Substitutions in a minibinder for Streptococcus phosphopantothenoylcysteine synthetase

The target was phosphopantothenoylcysteine synthetase from Streptococcus.

Target sequence: MKILITSGGTTEKIDAVRGITNHSTGYLGKEIAELFLAKGHQVTLVTTKTAVKPEPKENLKITEITNVESLLKKMEPLVKEHDVLIHSMAVSDYTPIYMTDFAELEDTEDLAQFLHKSNTESKISSASDYQVLFLKKHRRSLASSNNGILIFN

Starting binder sequence: EEDPDADPPSRDRRRVRVFLFVRDRDGVDRRFRGVVSFFIPAGRRRGRRRLAQFLLDIVESFR

This is the structural model for those sequences.
Amino acid sequence: MKILITSGGTTEKIDAVRGITNHSTGYLGKEIAELFLAKGHQVTLVTTKTAVKPEPKENLKITEITNVESLLKKMEPLVKEHDVLIHSMAVSDYTPIYMTDFAELEDTEDLAQFLHKSNTESKISSASDYQVLFLKKHRRSLASSNNGILIFN
Amino acid sequence: EEDPDADPPSRDRRRVRVFLFVRDRDGVDRRFRGVVSFFIPAGRRRGRRRLAQFLLDIVESFR
């Protein structure tokens, strides 16, 4: 059978140098993949750069992703091409949109304006002891009853 | 080499969640919705092996 496995954990960028990572080494996904490979199944492993991986094999394909957006883009065609999905990846529910010093919040009368801000590619500097990170829930869920993708919100 | 503790230990007894989805051969979607939830300390090899074997057994039953 053709087996699709997700493993590891996503990283959502805060800025050019920092991110929020859902910690997972990928050992569970690796062990699942190894058992299915040993039984002669074809395995596609969707994982991250730092996750542990099986040794290369002819019946193994490895595809790398970083964040939820890249995961969803890769998974959409892959779920249509496989017989089984085993979803073991630790996936972020939220992504950073804006980080700033708490002092900016104190100077702001309408906090809702921060919901429309976004970080630039520049490194965020700190002028106070406290910073605030605004997070937004991922809008995309590739849930489809006909495609077999499960929604995890 | 085995990773003895992949995830930080927690007093909250975090569950490992794995979702299994199986599609049949004739193109009719048969959804196997399984929330496989275990109270397993993070990074335990024995728990991972048991879960991996359980998933293999289920999938092999569909052939």

All structures and binding outcomes here were computed predictions, with no affinity measurements behind them.

1. The first mutant of the binder had valine in place of Phe21, glycine in place of Arg45 and glutamine in place of Ala52. It was a far poorer predicted binder. In the parent sequence, Phe21 had paired its backbone with target Leu85 and packed against Leu85 and Leu150, while binder Ala52 met target Ile32. The mutant could not be placed reliably on the target, so its contacts offered no explanation.

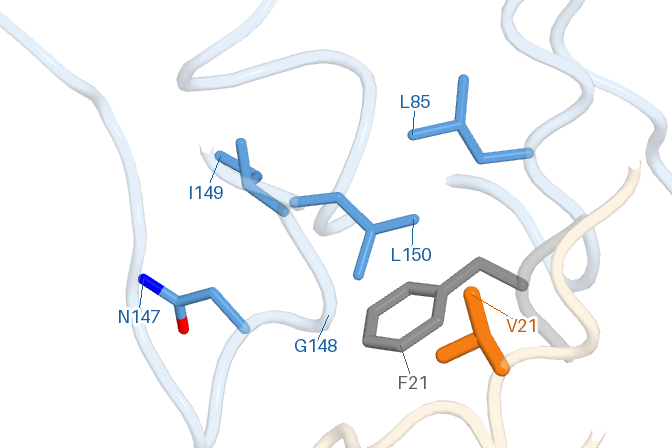
Valine (orange) in place of Phe21 (gray), overlaid on the parent pose, with target Leu85, Ile149 and Leu150 in blue. Each close-up shows one of several predicted models, with close polar atoms joined by dashes; the text counts only contacts that most of the models share.

2. Isoleucine in place of Glu2 and serine in place of Arg31 left predicted binding about the same. Loop position 2 made no lasting target contact with either residue. Ser31 gave up the arginine's contact with target Ser145, and binder Leu20 came away from target Ile86, suggesting that neither contact was essential.

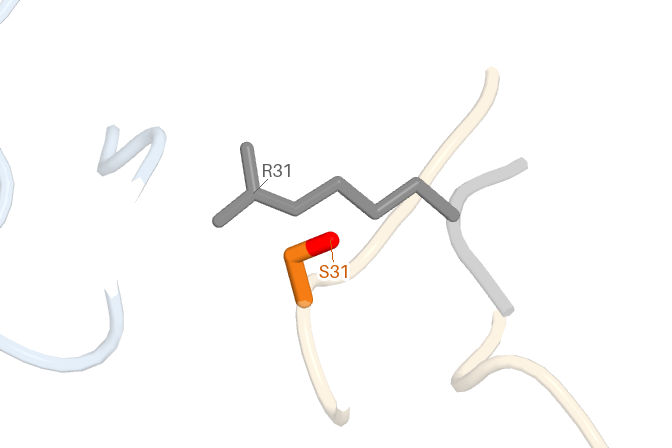
Serine in place of Arg31, with the parent overlaid on the mutant pose and no target residue near enough to draw.

3. With tyrosine in place of Phe19, lysine in place of Arg31 and aspartate in place of Glu60, predicted binding was essentially unchanged. Tyr19, on the binder's first strand, kept the backbone hydrogen bond and packing with target His87 but lost target Phe152. Lys31 met target Asn146 instead of Ser145, and the shorter Asp60 still hydrogen-bonded from the helix to target His41.

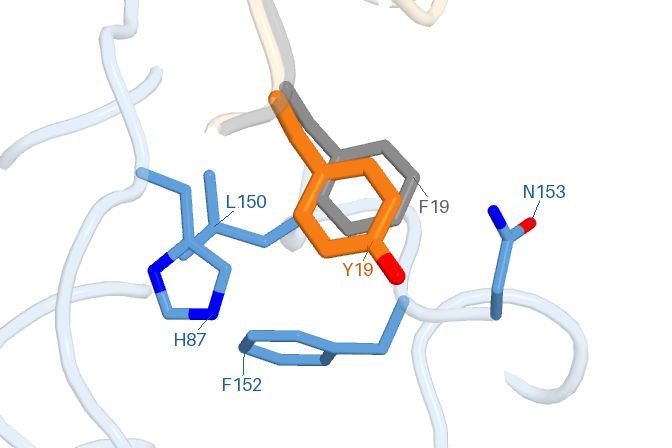
Tyrosine in place of Phe19, with target His87, Leu150, Phe152 and Asn153.

4. Asparagine in place of Val18 and histidine in place of both Arg23 and Glu60 made little difference to predicted binding. The binder nevertheless adopted another pose. Asn18 left target Ser88 and only grazed Ala143 and Ser144, His23 lost the arginine's hydrogen bonds to target Val79 and Asp83, and His60 retained a bond to target His41. The contacts did not explain why these losses were tolerated.

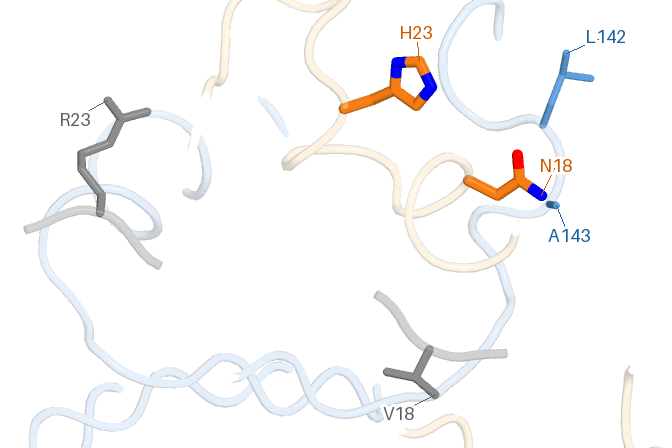
Histidine in place of Arg23 and asparagine in place of Val18, with target Leu142 and Ala143 and the parent overlaid on the mutant pose.

5. A mutant with valine in place of Phe19 and leucine in place of Arg31 was predicted to bind about as well as the parent sequence. Val19 lost the ring's packing against target His87 and Phe152 but preserved the backbone bond to His87, while Leu31 made no persistent contact. The strand pairing apparently did not need an aromatic side chain here.

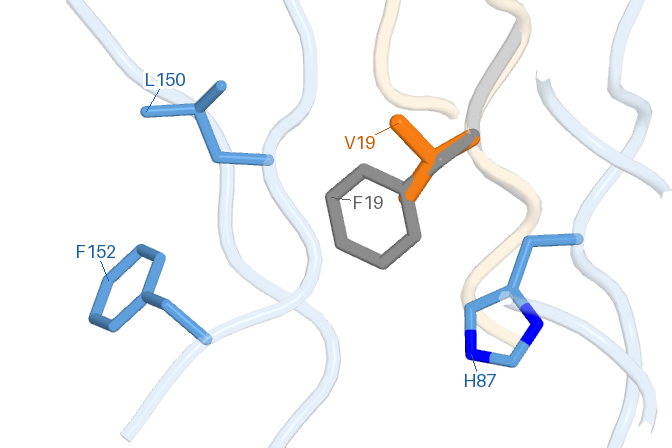
Valine in place of Phe19, with target His87, Leu150 and Phe152.

6. Predicted binding held level with glutamate in place of Asp3, leucine in place of Phe19 and glutamine in place of Arg48. Leu19 still paired with and packed against target His87. Gln48 kept target Leu28 but lost Tyr27 and the salt bridge to Glu31. Neighbors may have compensated, since binder Arg49 took over the bridge and binder Arg45 reached target Tyr27.

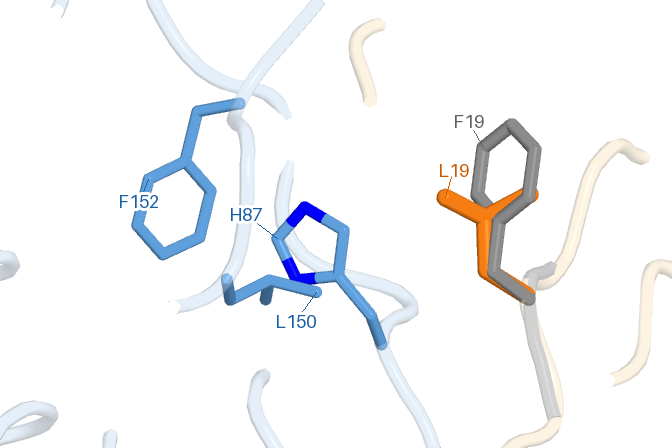
Leucine in place of Phe19, with target His87, Leu150 and Phe152.

7. Asparagine in place of Glu1, tryptophan in place of Phe21 and threonine in place of Arg45 were together neutral for predicted binding. Trp21 kept the backbone bond and packing with target Leu85, and its larger ring met target Ile149 instead of Leu150, exchanging one hydrophobic neighbor for another. Neither new loop residue steadily engaged the target.

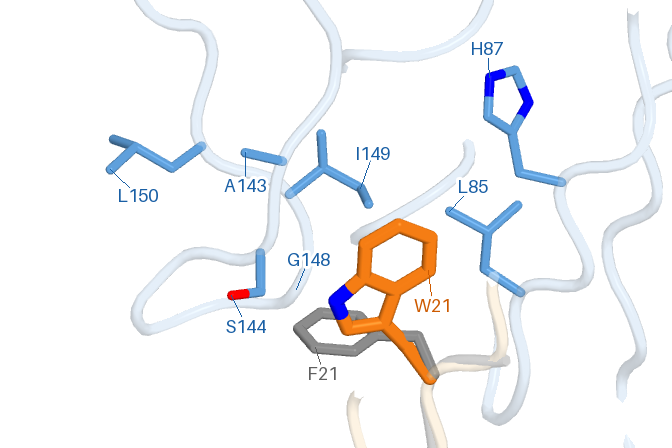
Tryptophan in place of Phe21, with target residues including Leu85, His87, Ile149 and Leu150.

8. Valine in place of Ala6 and leucine in place of Phe21 gave a comparable predicted binder. Leu21 maintained both pairing and packing with target Leu85 without the Leu150 contact, and binder Ile40 gained a contact with target Leu28. An aliphatic side chain of this length seemed enough to cover Leu85.

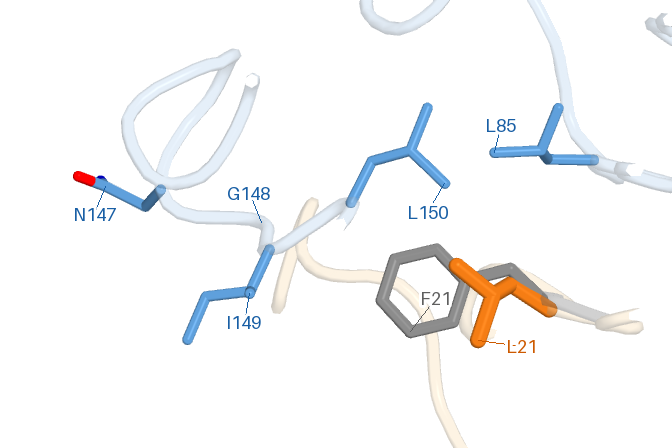
Leucine in place of Phe21, with target Leu85, Ile149 and Leu150.

9. The combination of threonine in place of Asp5, arginine in place of Phe19 and glutamine in place of Arg63 was predicted to strengthen binding. Arg19 kept the backbone bond and packing with target His87 and added a side-chain hydrogen bond to it, which phenylalanine cannot make. Gln63 settled against target Met1, previously only brushed, while Thr5 made no steady contact. Binder Val18 and Phe21 gained target Leu28 and Ile151, respectively, and binder Arg25 formed a salt bridge with target Asp83, although binder Val22 loosened from target Val84. The added polar bonds plausibly helped, but no substitution was tested alone. This mutant became the parent sequence.

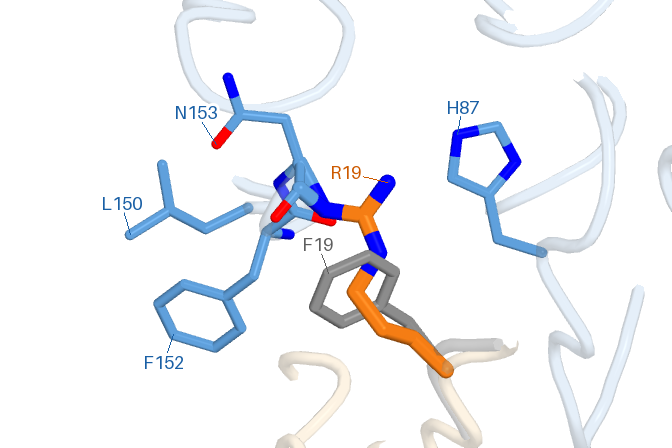
Arginine in place of Phe19, with target His87, Leu150, Phe152 and Asn153.

10. Tyrosine in place of Arg19, isoleucine in place of Phe32 and histidine in place of Gln63 produced a poorer predicted binder. Tyr19 lacked the side-chain bond to target His87. On the second strand, Phe32 had rested on a largely hydrophobic target patch including Val79, Leu85, Ile149 and Ile151, which Ile32 did not hold. His63 kept target Met1, but binder Arg25 lost its salt bridge. Any of these losses could have contributed.

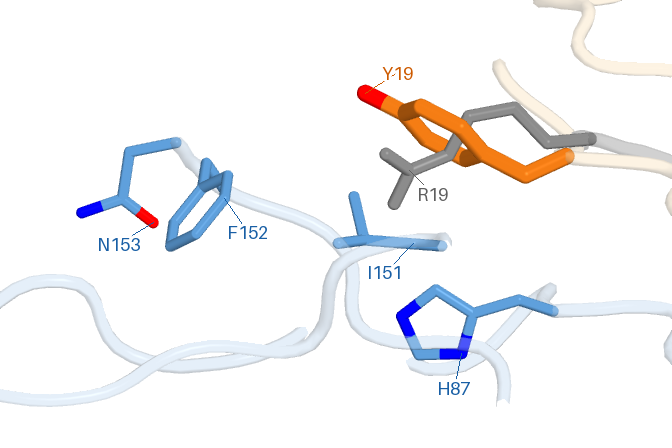
Tyrosine in place of Arg19, with target His87, Ile151, Phe152 and Asn153.

11. Phenylalanine in place of Leu20, with leucine in place of both Val22 and Phe32, was predicted to weaken binding. The larger residues at 20 and 22 both packed against target Val84. However, Leu32 had no stable contact, binder Arg19 lost its side-chain bond to target His87, and binder Phe21 lost target Ile151. The new packing apparently did not make up the difference.

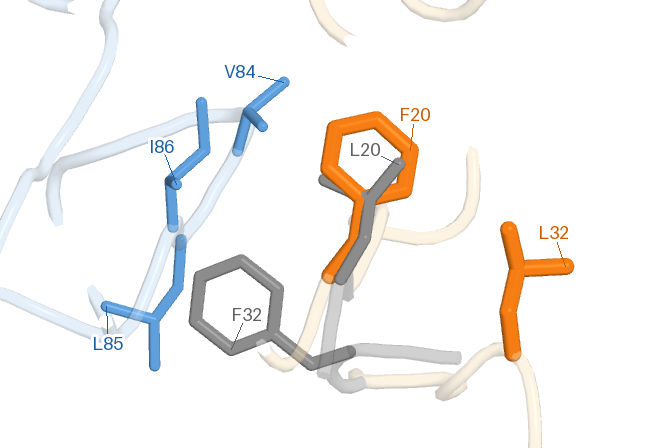
Leucine in place of Phe32 and phenylalanine in place of Leu20, with target Val84, Leu85 and Ile86 and the parent overlaid on the mutant pose.

12. The mutant carrying lysine in place of Val22 and methionine in place of Ile40 was a poorer predicted binder. Val22 had lain lightly against target Asp83 and Val84, whereas Lys22 met target Asn153 in a shifted pose. Met40 lost target Leu28, and the backbone bond between binder Arg19 and target His87 broke. A long, charged side chain at 22 may have disturbed the strand pairing, though the methionine could also have been responsible.

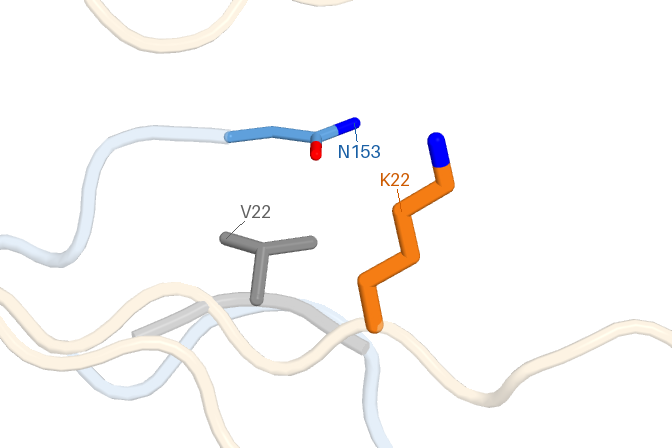
Lysine in place of Val22, with target Asn153 and the parent overlaid on the mutant pose.

13. Aspartate in place of Arg19 and tryptophan in place of Leu20 were predicted to weaken binding greatly. The two positions left target His87 and Ile86 for Ile149. Binder Phe21 likewise traded its backbone bond with target Leu85 for bonds with Ile149 and Ile151. The first strand had thus paired with another target segment, perhaps because of the reversed charge, the bulky ring or both.

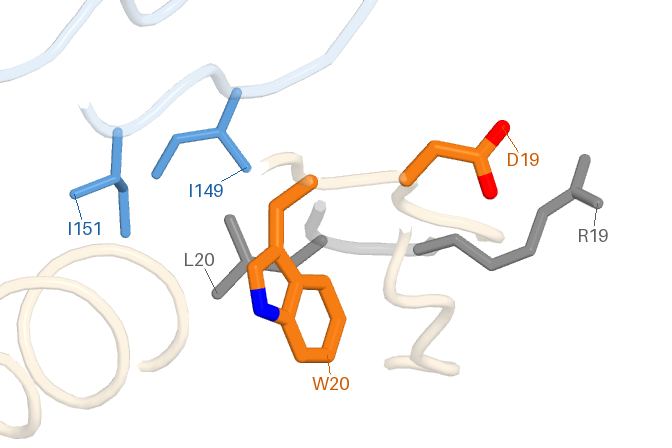
Aspartate in place of Arg19 and tryptophan in place of Leu20, with target Ile149 and Ile151 and the parent overlaid on the mutant pose.

14. Leucine in place of both Phe32 and Ala52 gave a better predicted binder. Leu32 retained only target Val79 from the phenylalanine's broad patch. On the helix, however, Leu52 spread across target Glu31, Ile32 and Leu35, where alanine had reached only Ile32, and binder Leu55 gained target Ile86. Fuller helix packing probably outweighed the losses at binder positions 18, 20, 21 and 32, although Leu52 was not tested alone. Both substitutions were carried into the parent sequence.

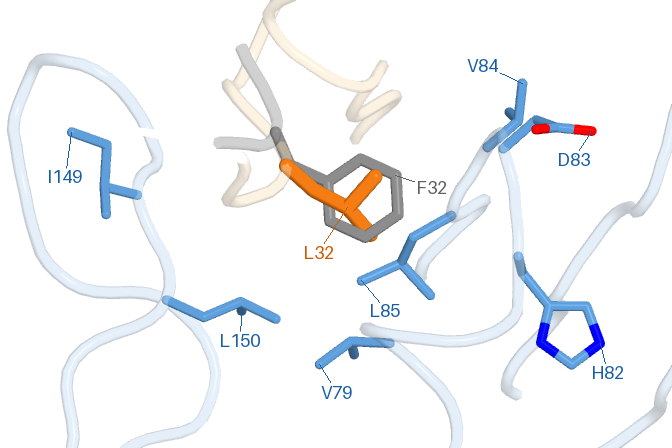
Leucine in place of Phe32, with target residues including Val79, Asp83, Val84, Leu85 and Ile149.

15. With methionine in place of Arg19, glutamine in place of Leu32 and phenylalanine in place of Leu56, predicted binding was much weaker. The pose shifted, and Met19 paired its backbone with target Leu85 instead of His87. Polar Gln32 left target Val79. Phe56 added target Leu35 to its contacts with Phe36 and Lys39, but binder Leu52 lost that same residue. The slipped strand register was a plausible cause.

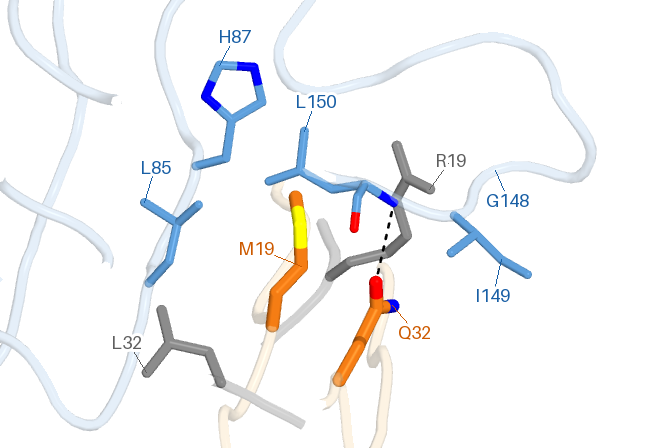
Methionine in place of Arg19 and glutamine in place of Leu32, with target Leu85, His87, Ile149 and Leu150 and the parent overlaid on the mutant pose.

16. Aspartate in place of Leu20, asparagine in place of Gly34 and arginine in place of Glu60 made a far poorer predicted binder. In a different pose, Asp20 met target Ser141, away from the hydrophobic Val84 to Ile86 stretch that leucine had skimmed. Position 34 switched its backbone bond from target Asn147 to Ile151. Arg60 lost the bond to target His41 and sat near the like charge of Lys39. Either new charge may have been ill suited to its original site.

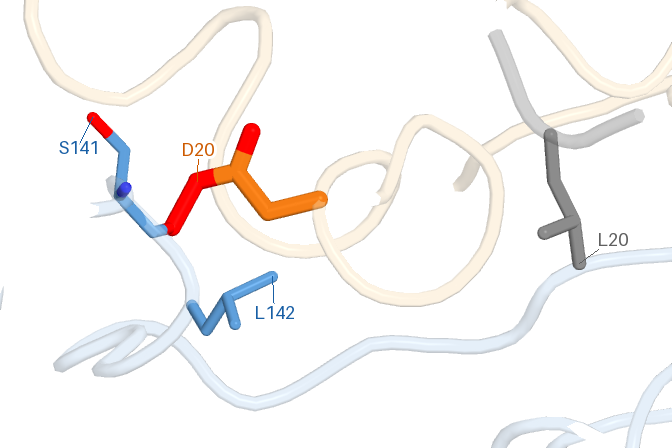
Aspartate in place of Leu20, with target Ser141 and Leu142 and the parent overlaid on the mutant pose.

17. Alanine in place of Arg31, glutamate in place of Arg49 and arginine in place of Phe54 were predicted to strengthen binding. None of the new residues touched the target consistently, and the old arginines had only grazed target Ile149 and Leu35. Binder Arg23 gained packing against target Asp83, and binder Leu56 replaced Leu52 against target Leu35. These small changes did not clearly explain the gain. The mutant became the parent sequence.

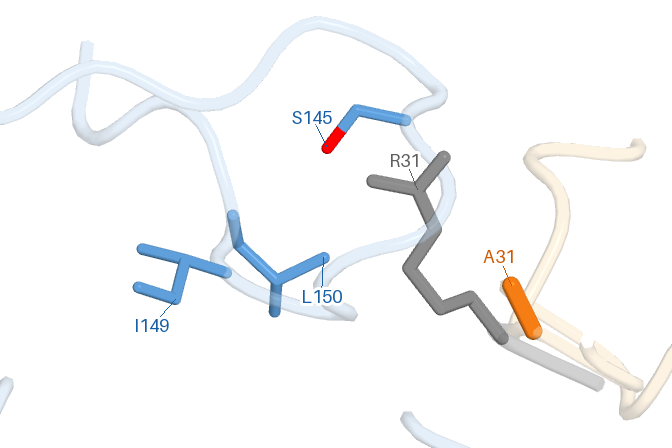
Alanine in place of Arg31, with target Ser145, Ile149 and Leu150.

18. Proline in place of both Arg17 and Ala42, with alanine in place of Phe62, sharply weakened predicted binding. Pro17 still brushed target His87 and Ser88, Pro42 stayed out of contact, and Ala62 lost a faint contact with target Met1. Binder Val18 replaced Val16 against target Leu28, and binder Leu52 lost target Ile32. Proline restricts the backbone and lacks an amide hydrogen, so strain in the strand or loop was a possible cause.

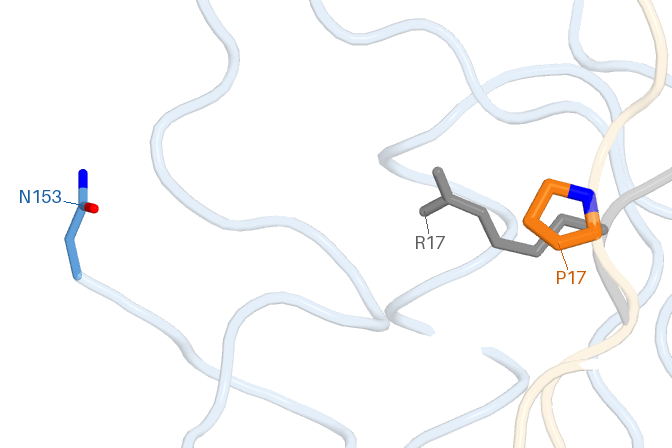
Proline in place of Arg17, with target Asn153.

19. A mutant with tyrosine in place of both Leu20 and Arg48 and isoleucine in place of Gln63 was a much poorer predicted binder. No dependable pose emerged, leaving its contacts unknown. Tyrosine could not have reproduced the salt bridge from binder Arg48 to target Glu31, but mutant 6 had tolerated glutamine there. Crowding at position 20, beside target Val84 to Ile86, was another possibility, as was disruption of the Gln63 contact with target Met1.

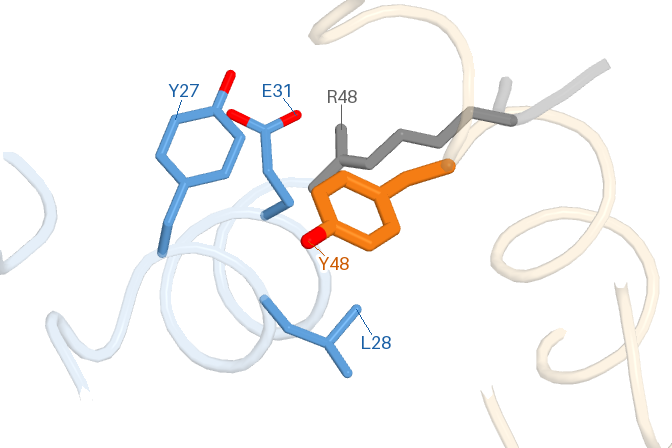
Tyrosine in place of Arg48, with target Tyr27, Leu28 and Glu31.

The best design overall was mutant 17, a far better predicted binder than the starting sequence, with a confidently modelled interface. It carried Thr5, Arg19 and Gln63 from mutant 9, Leu32 and Leu52 from mutant 14, and its own Ala31, Glu49 and Arg54.

Final binder sequence: EEDPTADPPSRDRRRVRVRLFVRDRDGVDRALRGVVSFFIPAGRRRGRERLLQRLLDIVESFQ

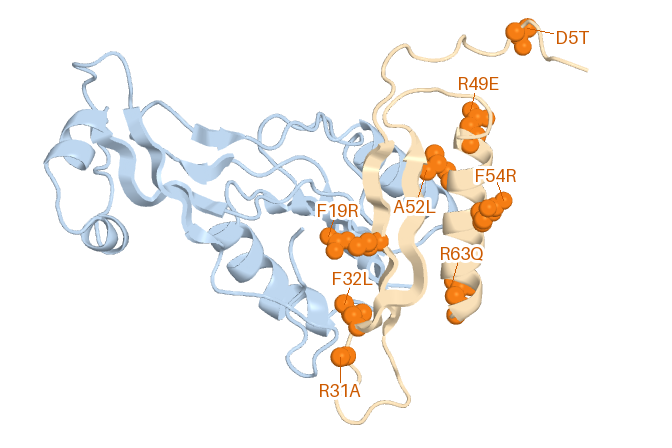
The final complex, with the target pale blue, the binder pale orange and side chains that differ from the start as orange spheres.

The predictions favored a binder strand paired in register with the target, with positions 19, 21 and 23 making backbone bonds to target His87, Leu85 and Asp83. Position 19 accepted several uncharged residues in the starting sequence, but the better designs had arginine, which in the final model packed against target His87 and bonded to the backbone of Asn153. Position 21 suited a sizeable hydrophobic side chain: phenylalanine, leucine or tryptophan. Binder Arg23 supplied hydrogen bonds to the backbone of target Val79 and His82, Arg25 matched the charge of target Asp83, and nonpolar Leu32 covered target Val79.

They also favored a hydrophobic helix face, with binder Leu52, Leu55, Leu56 and Val59 against target Ile32, Leu35, Phe36 and Val84, while binder Val16 and Ile40 covered target Leu28. Polar residues flanked that face, with binder Arg48 at target Glu31 and binder Glu60 at target His41. The features to avoid, all seen only alongside other substitutions, were aromatic or acidic residues at binder position 20, aspartate at 19, lysine at 22, glutamine at 32 or 52, arginine at 60, and proline at 17 or 42. Several of the largest predicted losses came when the first strand left its pairing partners.